User: Target, a Ben and cat operon transcriptional regulator from Blautia: MDLKQLQYFVACAQTGSFSDATKVLYSTQPSVSKVIKSLEDTLGMQLFERLPRGIRLTVQGQKVYHYACRITNEIDVLENMASRRLLTVKYKL

Starting nanobody, numbered sequentially: QVQLQESGGGLVQAGGSLRLSCTYSGQTFSITALGWFRQAPGKERETVATIYSIFSYTQYADAVKGRFTISRDNAKDTVYLEMNSLKPEDTAVYYCASFEIVGGGIYYRNWGQGTQVTVSS

Predicted starting complex, target first:
Amino acid sequence: MDLKQLQYFVACAQTGSFSDATKVLYSTQPSVSKVIKSLEDTLGMQLFERLPRGIRLTVQGQKVYHYACRITNEIDVLENMASRRLLTVKYKL
Amino acid sequence: QVQLQESGGGLVQAGGSLRLSCTYSGQTFSITALGWFRQAPGKERETVATIYSIFSYTQYADAVKGRFTISRDNAKDTVYLEMNSLKPEDTAVYYCASFEIVGGGIYYRNWGQGTQVTVSS
Repeated sequence: MDLKQLQYFVACAQTGSFSDATKVLYSTQPSVSKVIKSLEDTLGMQLFERLPRGIRLTVQGQKVYHYACRITNEIDVLENMASRRLLTVKYKL
Repeated sequence: QVQLQESGGGLVQAGGSLRLSCTYSGQTFSITALGWFRQAPGKERETVATIYSIFSYTQYADAVKGRFTISRDNAKDTVYLEMNSLKPEDTAVYYCASFEIVGGGIYYRNWGQGTQVTVSS
């Protein structure tokens, strides 16, 4: 399980379809589908169910989504902290 | 449930600028995206701009691309719409919206009360 898989999962959940997630991820639908399947295989659970138009989180998917959002948000905070420090050092030098 | 409150609307001359603000409160984990919509008299409500929680990915209606900017400040629980190069056609009530996943995995859209923007010739 890795950060890419979690980011892809969150993007799919938030956009409501694999197709729309490609726009957010700058990816392709086959790649998005493959990454989601790999995450489901790793966790041993189905995270989405297919609808006539798009997807919906399963019961298990909703639980994983709660943690996935926290993880991706904390990584975003950490990256912003690093970027600010790098810019500060760069300007001082 | 998310509560939304818009502010910053008003009267402005064509070519002018305004900044709309929308504060949101409640369950932040339910929010998948935040957006601005507008409704001109006699017209249907239309999407103006959307910002997704993941990567802060933004989308814009064609009519506002290059003129309007949506942004989000998580420290202040606020989403903004910076409107530049305003045209009389931009006159509308502007609504903040939250896009949410709620219990049962159901997608839900919630609305603010709206703020009037009037662009005079």

Where do they meet?

Reply: The binder's CDR loops cover a mostly helical surface, including target residues 7–16, 23–26 and 62–73, plus a strand around Leu57. All structures and binding effects here are computational estimates, untested by experiment.

User: The binder's Thr32, in CDR1, rests against target Gln14. Does predicted binding rise with tyrosine in its place?

Reply: No, it falls. No reliable pose emerges, perhaps because the large ring lacks room.

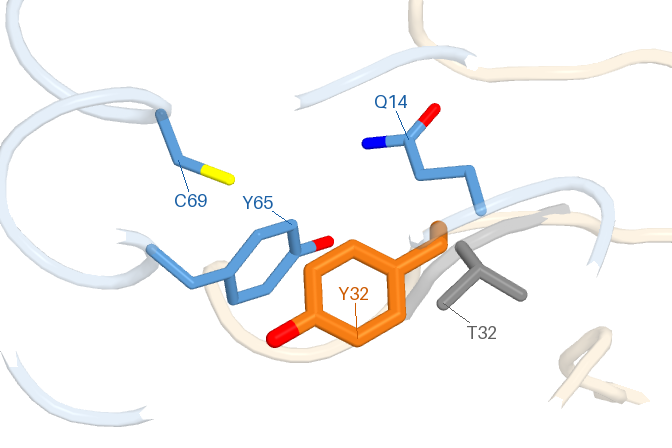
Tyrosine (orange) in place of Thr32 (gray), overlaid on the earlier pose, with target Gln14, Tyr65 and Cys69 (blue). Each close-up shows one of several predicted models, with close polar atoms joined by dashes; only those that persist from model to model count as bonds in the text.

User: Phe55, in CDR2, contacts target Gln7, Val24 and Leu25. Does glycine there improve modelled binding?

Reply: No, it worsens it, leaving the placement uncertain. Removing the ring probably uncovers a nonpolar patch.

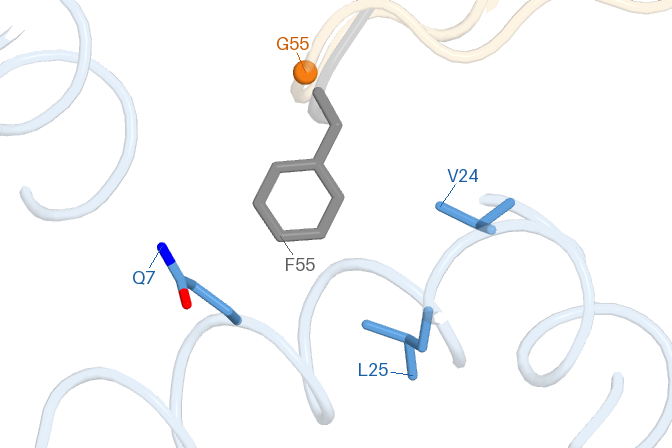
Glycine in place of Phe55, overlaid on the earlier pose, with target Gln7, Val24 and Leu25.

User: Tyr52, in CDR2, lies against target Gln14 and Thr15. Is a glutamine variant predicted to bind worse?

Reply: Yes, and it has no dependable pose. A flexible amide probably cannot replace the ring's broad packing surface.

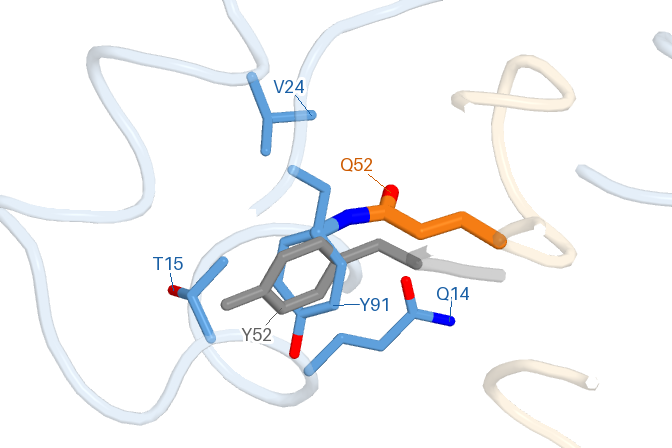
Glutamine in place of Tyr52, with target Gln14, Thr15 and Val24.

User: Tyr107, in CDR3, hydrogen-bonds to target Ala13's backbone. Does arginine there reduce predicted affinity?

Reply: Yes, and the docking becomes uncertain. Arginine can donate hydrogen bonds, but its shape or charge may not suit this spot.

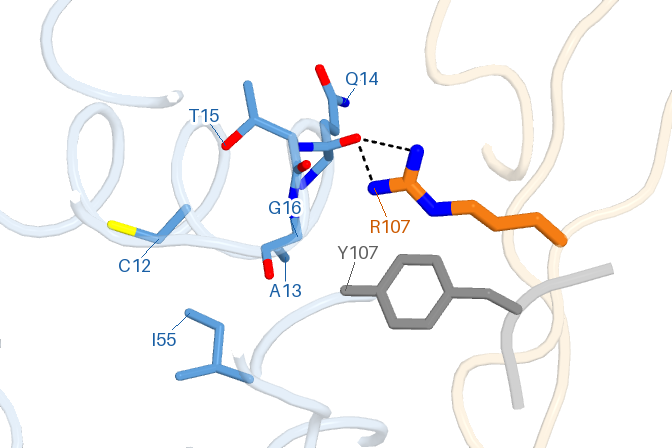
Arginine in place of Tyr107, with target Ala13, Gln14 and Gly16.

User: Rate tryptophan in place of that same Tyr107: helps, hurts or neutral?

Reply: It hurts predicted binding, again without a trustworthy pose. Aromatic character alone seems insufficient; tyrosine's size and hydroxyl position may matter.

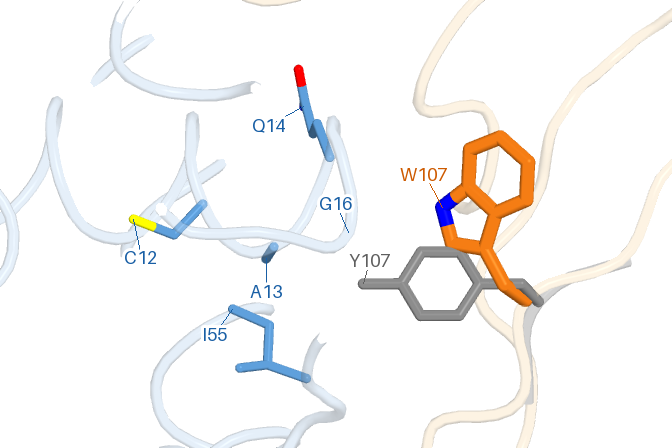
Tryptophan in place of Tyr107, with target Ala13, Gln14 and Gly16.

User: Tyr57, in CDR2, leans on target Lys23 and Val24. Does computed binding rise with glutamine there?

Reply: No, it falls, and no clear pose forms. The ring likely covers valine and lysine's hydrocarbon stem better.

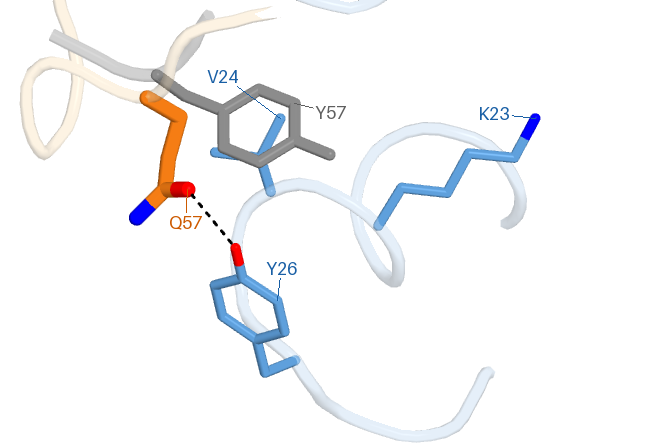
Glutamine in place of Tyr57, with target Lys23, Val24 and Tyr26.

User: Ile31, in CDR1, has no consistent target contact. Does glutamine in its place improve predicted binding?

Reply: No, it stays about level, so the working design remains the starting sequence. Gln31 only grazes target Gln14 and Tyr65. The binder's Ser53 and Asn74 gain hydrogen bonds to target Gln14 and Asp76, Gly104 trades target Gln62 for Leu57, and Phe55 loses target Val24. These changes may cancel out.

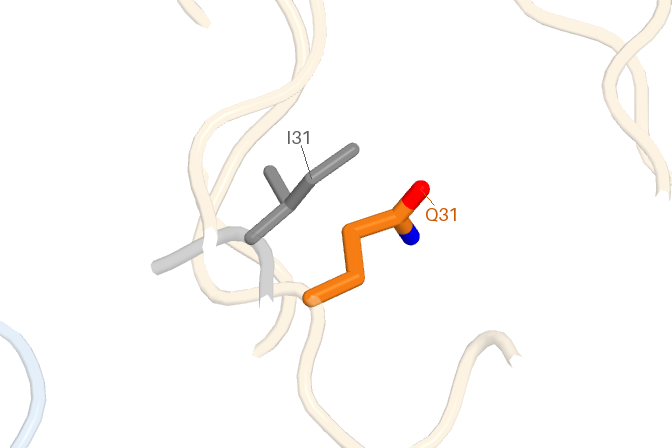
Glutamine in place of Ile31, with no target residue close enough to draw.

User: Ile54, in CDR2, packs against target Val10, Ala11 and Gln14, and its backbone hydrogen-bonds to Gln14. Is a leucine variant worse?

Reply: Yes, it is predicted to bind worse, with no settled pose. Leucine is equally large but branches differently, suggesting a shape-sensitive fit.

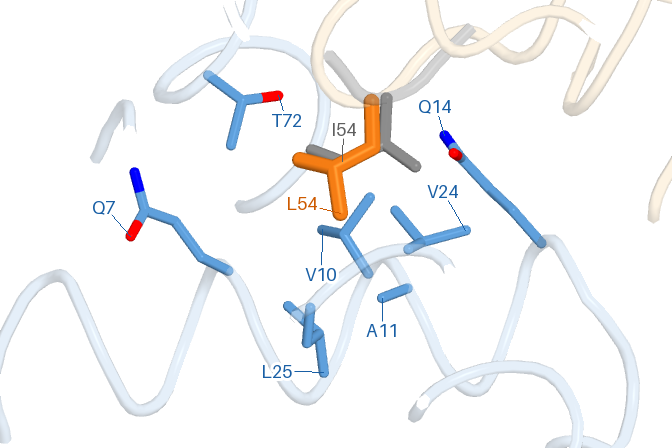
Leucine in place of Ile54, with target Val10, Ala11 and Gln14.

User: Phe99, in CDR3, makes no lasting target contact. Does arginine there reduce predicted affinity?

Reply: No, it raises it, and Arg99 enters the working design. It packs against target Thr15 and hydrogen-bonds to the backbones of Gln14 and Thr15, plausibly because carbonyls at a helix end welcome its donors. The pose also shifts: the binder's Ile106 meets target Gln14, Gly104 swaps its bond to target Gln62 for one to Leu57, and Phe55 leaves target Leu25.

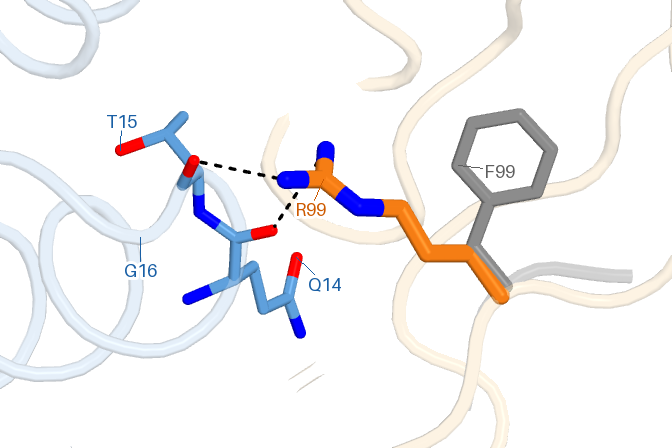
Arginine in place of Phe99, with target Gln14, Thr15 and Gly16.

User: Phe29, in CDR1, contacts target His66. How does threonine in its place rate?

Reply: It hurts modelled binding. Thr29 holds no regular contact, and the binder's Arg99 loses its Gln14 bond and Thr15 packing. The ring's reach may steady the wider interface.

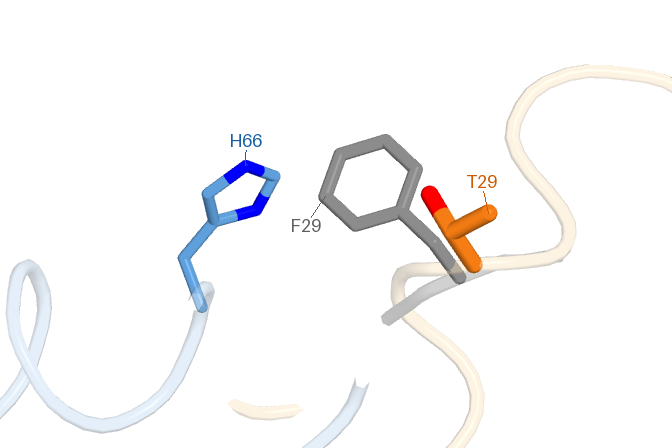
Threonine in place of Phe29, with target His66.

User: Ile106, in CDR3, now touches target Gln14. Does predicted binding rise with phenylalanine there?

Reply: No, it falls sharply. There is no convincing pose, possibly because the rigid ring crowds this spot.

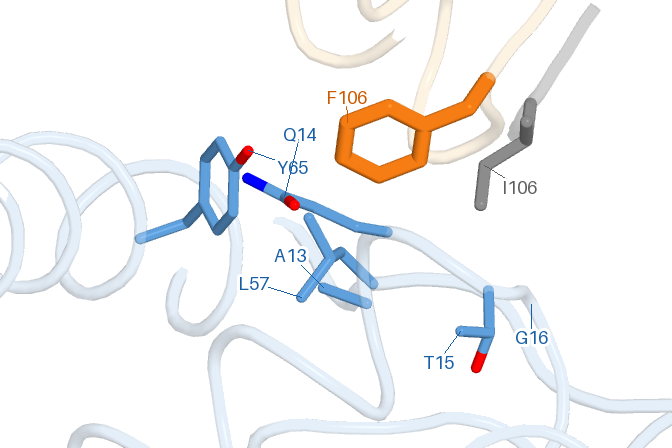
Phenylalanine in place of Ile106, with target Gln14, Leu57 and Tyr65.

User: Gly104, in CDR3, shares a backbone hydrogen bond with target Leu57. Does histidine there improve computed binding?

Reply: No, it makes it much worse, and the placement is unresolved. Approaching that strand may require glycine's small size or backbone freedom.

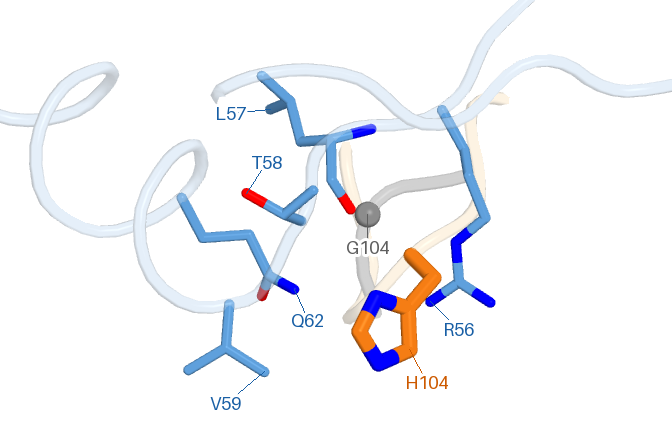
Histidine in place of Gly104, overlaid on the earlier pose, with target Arg56, Leu57 and Gln62.

User: Back to Thr32, against target Gln14. Is a proline variant predicted to bind worse than the working design?

Reply: No, better, so Pro32 is kept. It still touches Gln14. The binder's Ser53 gains a hydrogen bond to Gln14 and Ile54 reaches target Gln7, though Arg99 loses its Thr15 contacts. Compact proline may stiffen the loop in a useful shape.

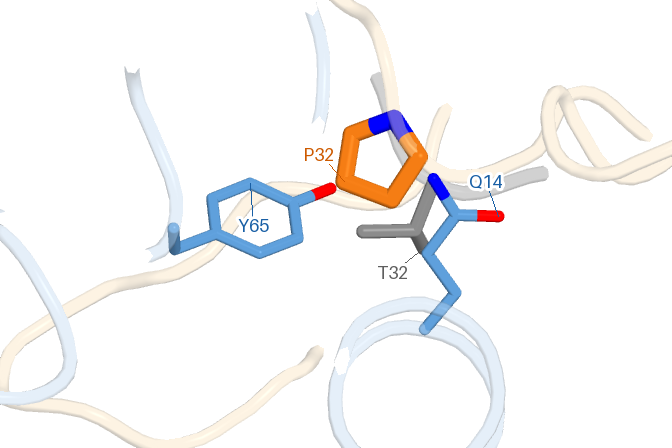
Proline in place of Thr32, with target Gln14 and Tyr65.

User: Does isoleucine in place of that Pro32, beside target Gln14, reduce predicted affinity?

Reply: Yes, greatly, with no reliable pose. Together with the tyrosine result, this suggests that the position needs a compact side chain.

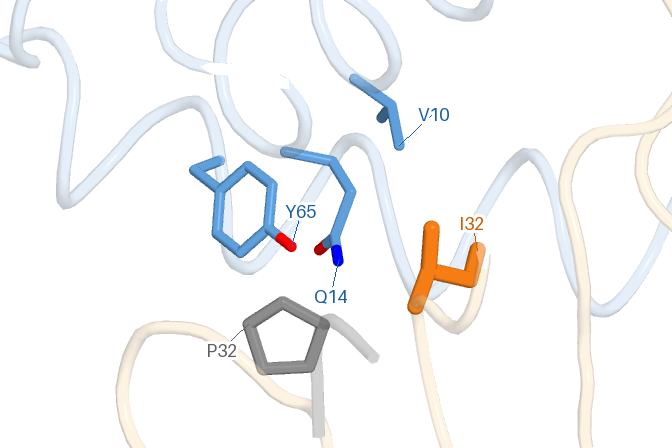
Isoleucine in place of Pro32, with target Val10, Gln14 and Tyr65.

User: Ser53, in CDR2, hydrogen-bonds to target Gln14. How does aspartate there rate?

Reply: It helps predicted binding, and Asp53 is carried forward. The bond to Gln14 now comes from its backbone, a change that does not clearly explain the gain.

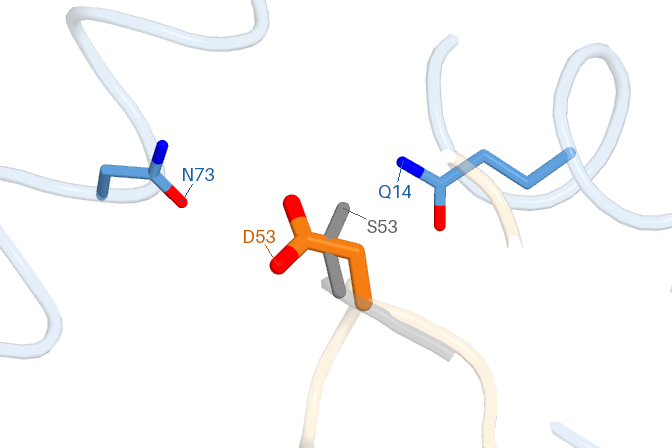
Aspartate in place of Ser53, with target Gln14 and Asn73.

User: Ser30, in CDR1, sits against target Cys69. Does modelled binding rise with valine there?

Reply: Yes, and Val30 joins the working design. It merely brushes target Gln14, Cys69 and Asn73. However, the binder's Phe29 gains target Tyr65 while losing Arg70, and Asp53 adds packing and a side-chain hydrogen bond to Gln14. The benefit may therefore come through its neighbors.

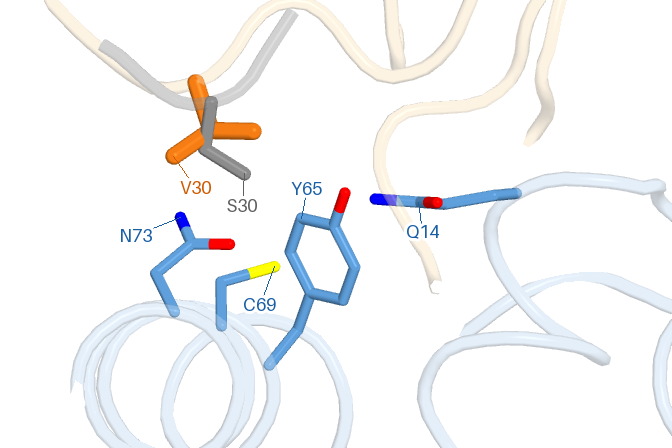
Valine in place of Ser30, with target Gln14, Cys69 and Asn73.

User: Tyr52 still lies against target Gln14 and Thr15. In this working design, does glutamine there improve predicted binding?

Reply: No, it makes it far worse, again without a credible pose. The gains elsewhere apparently cannot substitute for the ring.

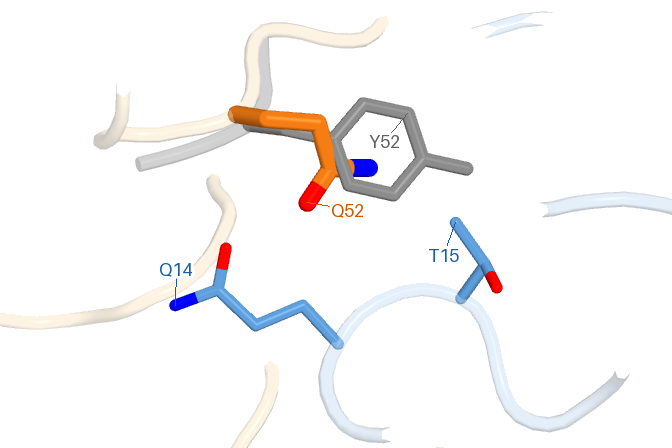
Glutamine in place of Tyr52, overlaid on the earlier pose, with target Gln14 and Thr15.

User: Which design is best overall?

Reply: The one carrying Val30, Pro32, Asp53 and Arg99. It is predicted to bind far better than the start, with a confidently modelled interface.

Its sequence: QVQLQESGGGLVQAGGSLRLSCTYSGQTFVIPALGWFRQAPGKERETVATIYDIFSYTQYADAVKGRFTISRDNAKDTVYLEMNSLKPEDTAVYYCASREIVGGGIYYRNWGQGTQVTVSS

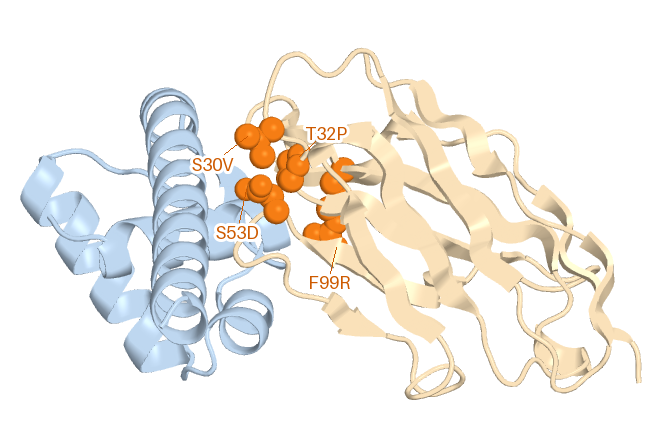
The final complex, with the target pale blue, the binder pale orange and the changed side chains as orange spheres.

User: What does this target want from a binder?

Reply: The predictions favor surrounding target Gln14. The binder's Pro32, Tyr52, Asp53, Ile54 and Ile106 all pack against it, with hydrogen bonds from Asp53 and Ile54, while Arg99 bonds to its backbone.

Around that center, they favor aromatic rings on the binder: Phe29 against target Tyr65, His66 and Cys69, Phe55 against Gln7 and Val24, and Tyr57 against Lys23, Val24 and Tyr26. The binder's Gly104 meets the backbone of target Leu57, and Ile101, never varied, covers Leu57 and Tyr65. Valine is preferred over serine at binder position 30, while 31 tolerates glutamine.

They disfavor trading the binder's rings at 29, 52, 55 and 57 for smaller residues, or adding bulk at 32, 104 and 106. Even similar side chains, leucine for Ile54 or tryptophan for Tyr107, are predicted to weaken binding.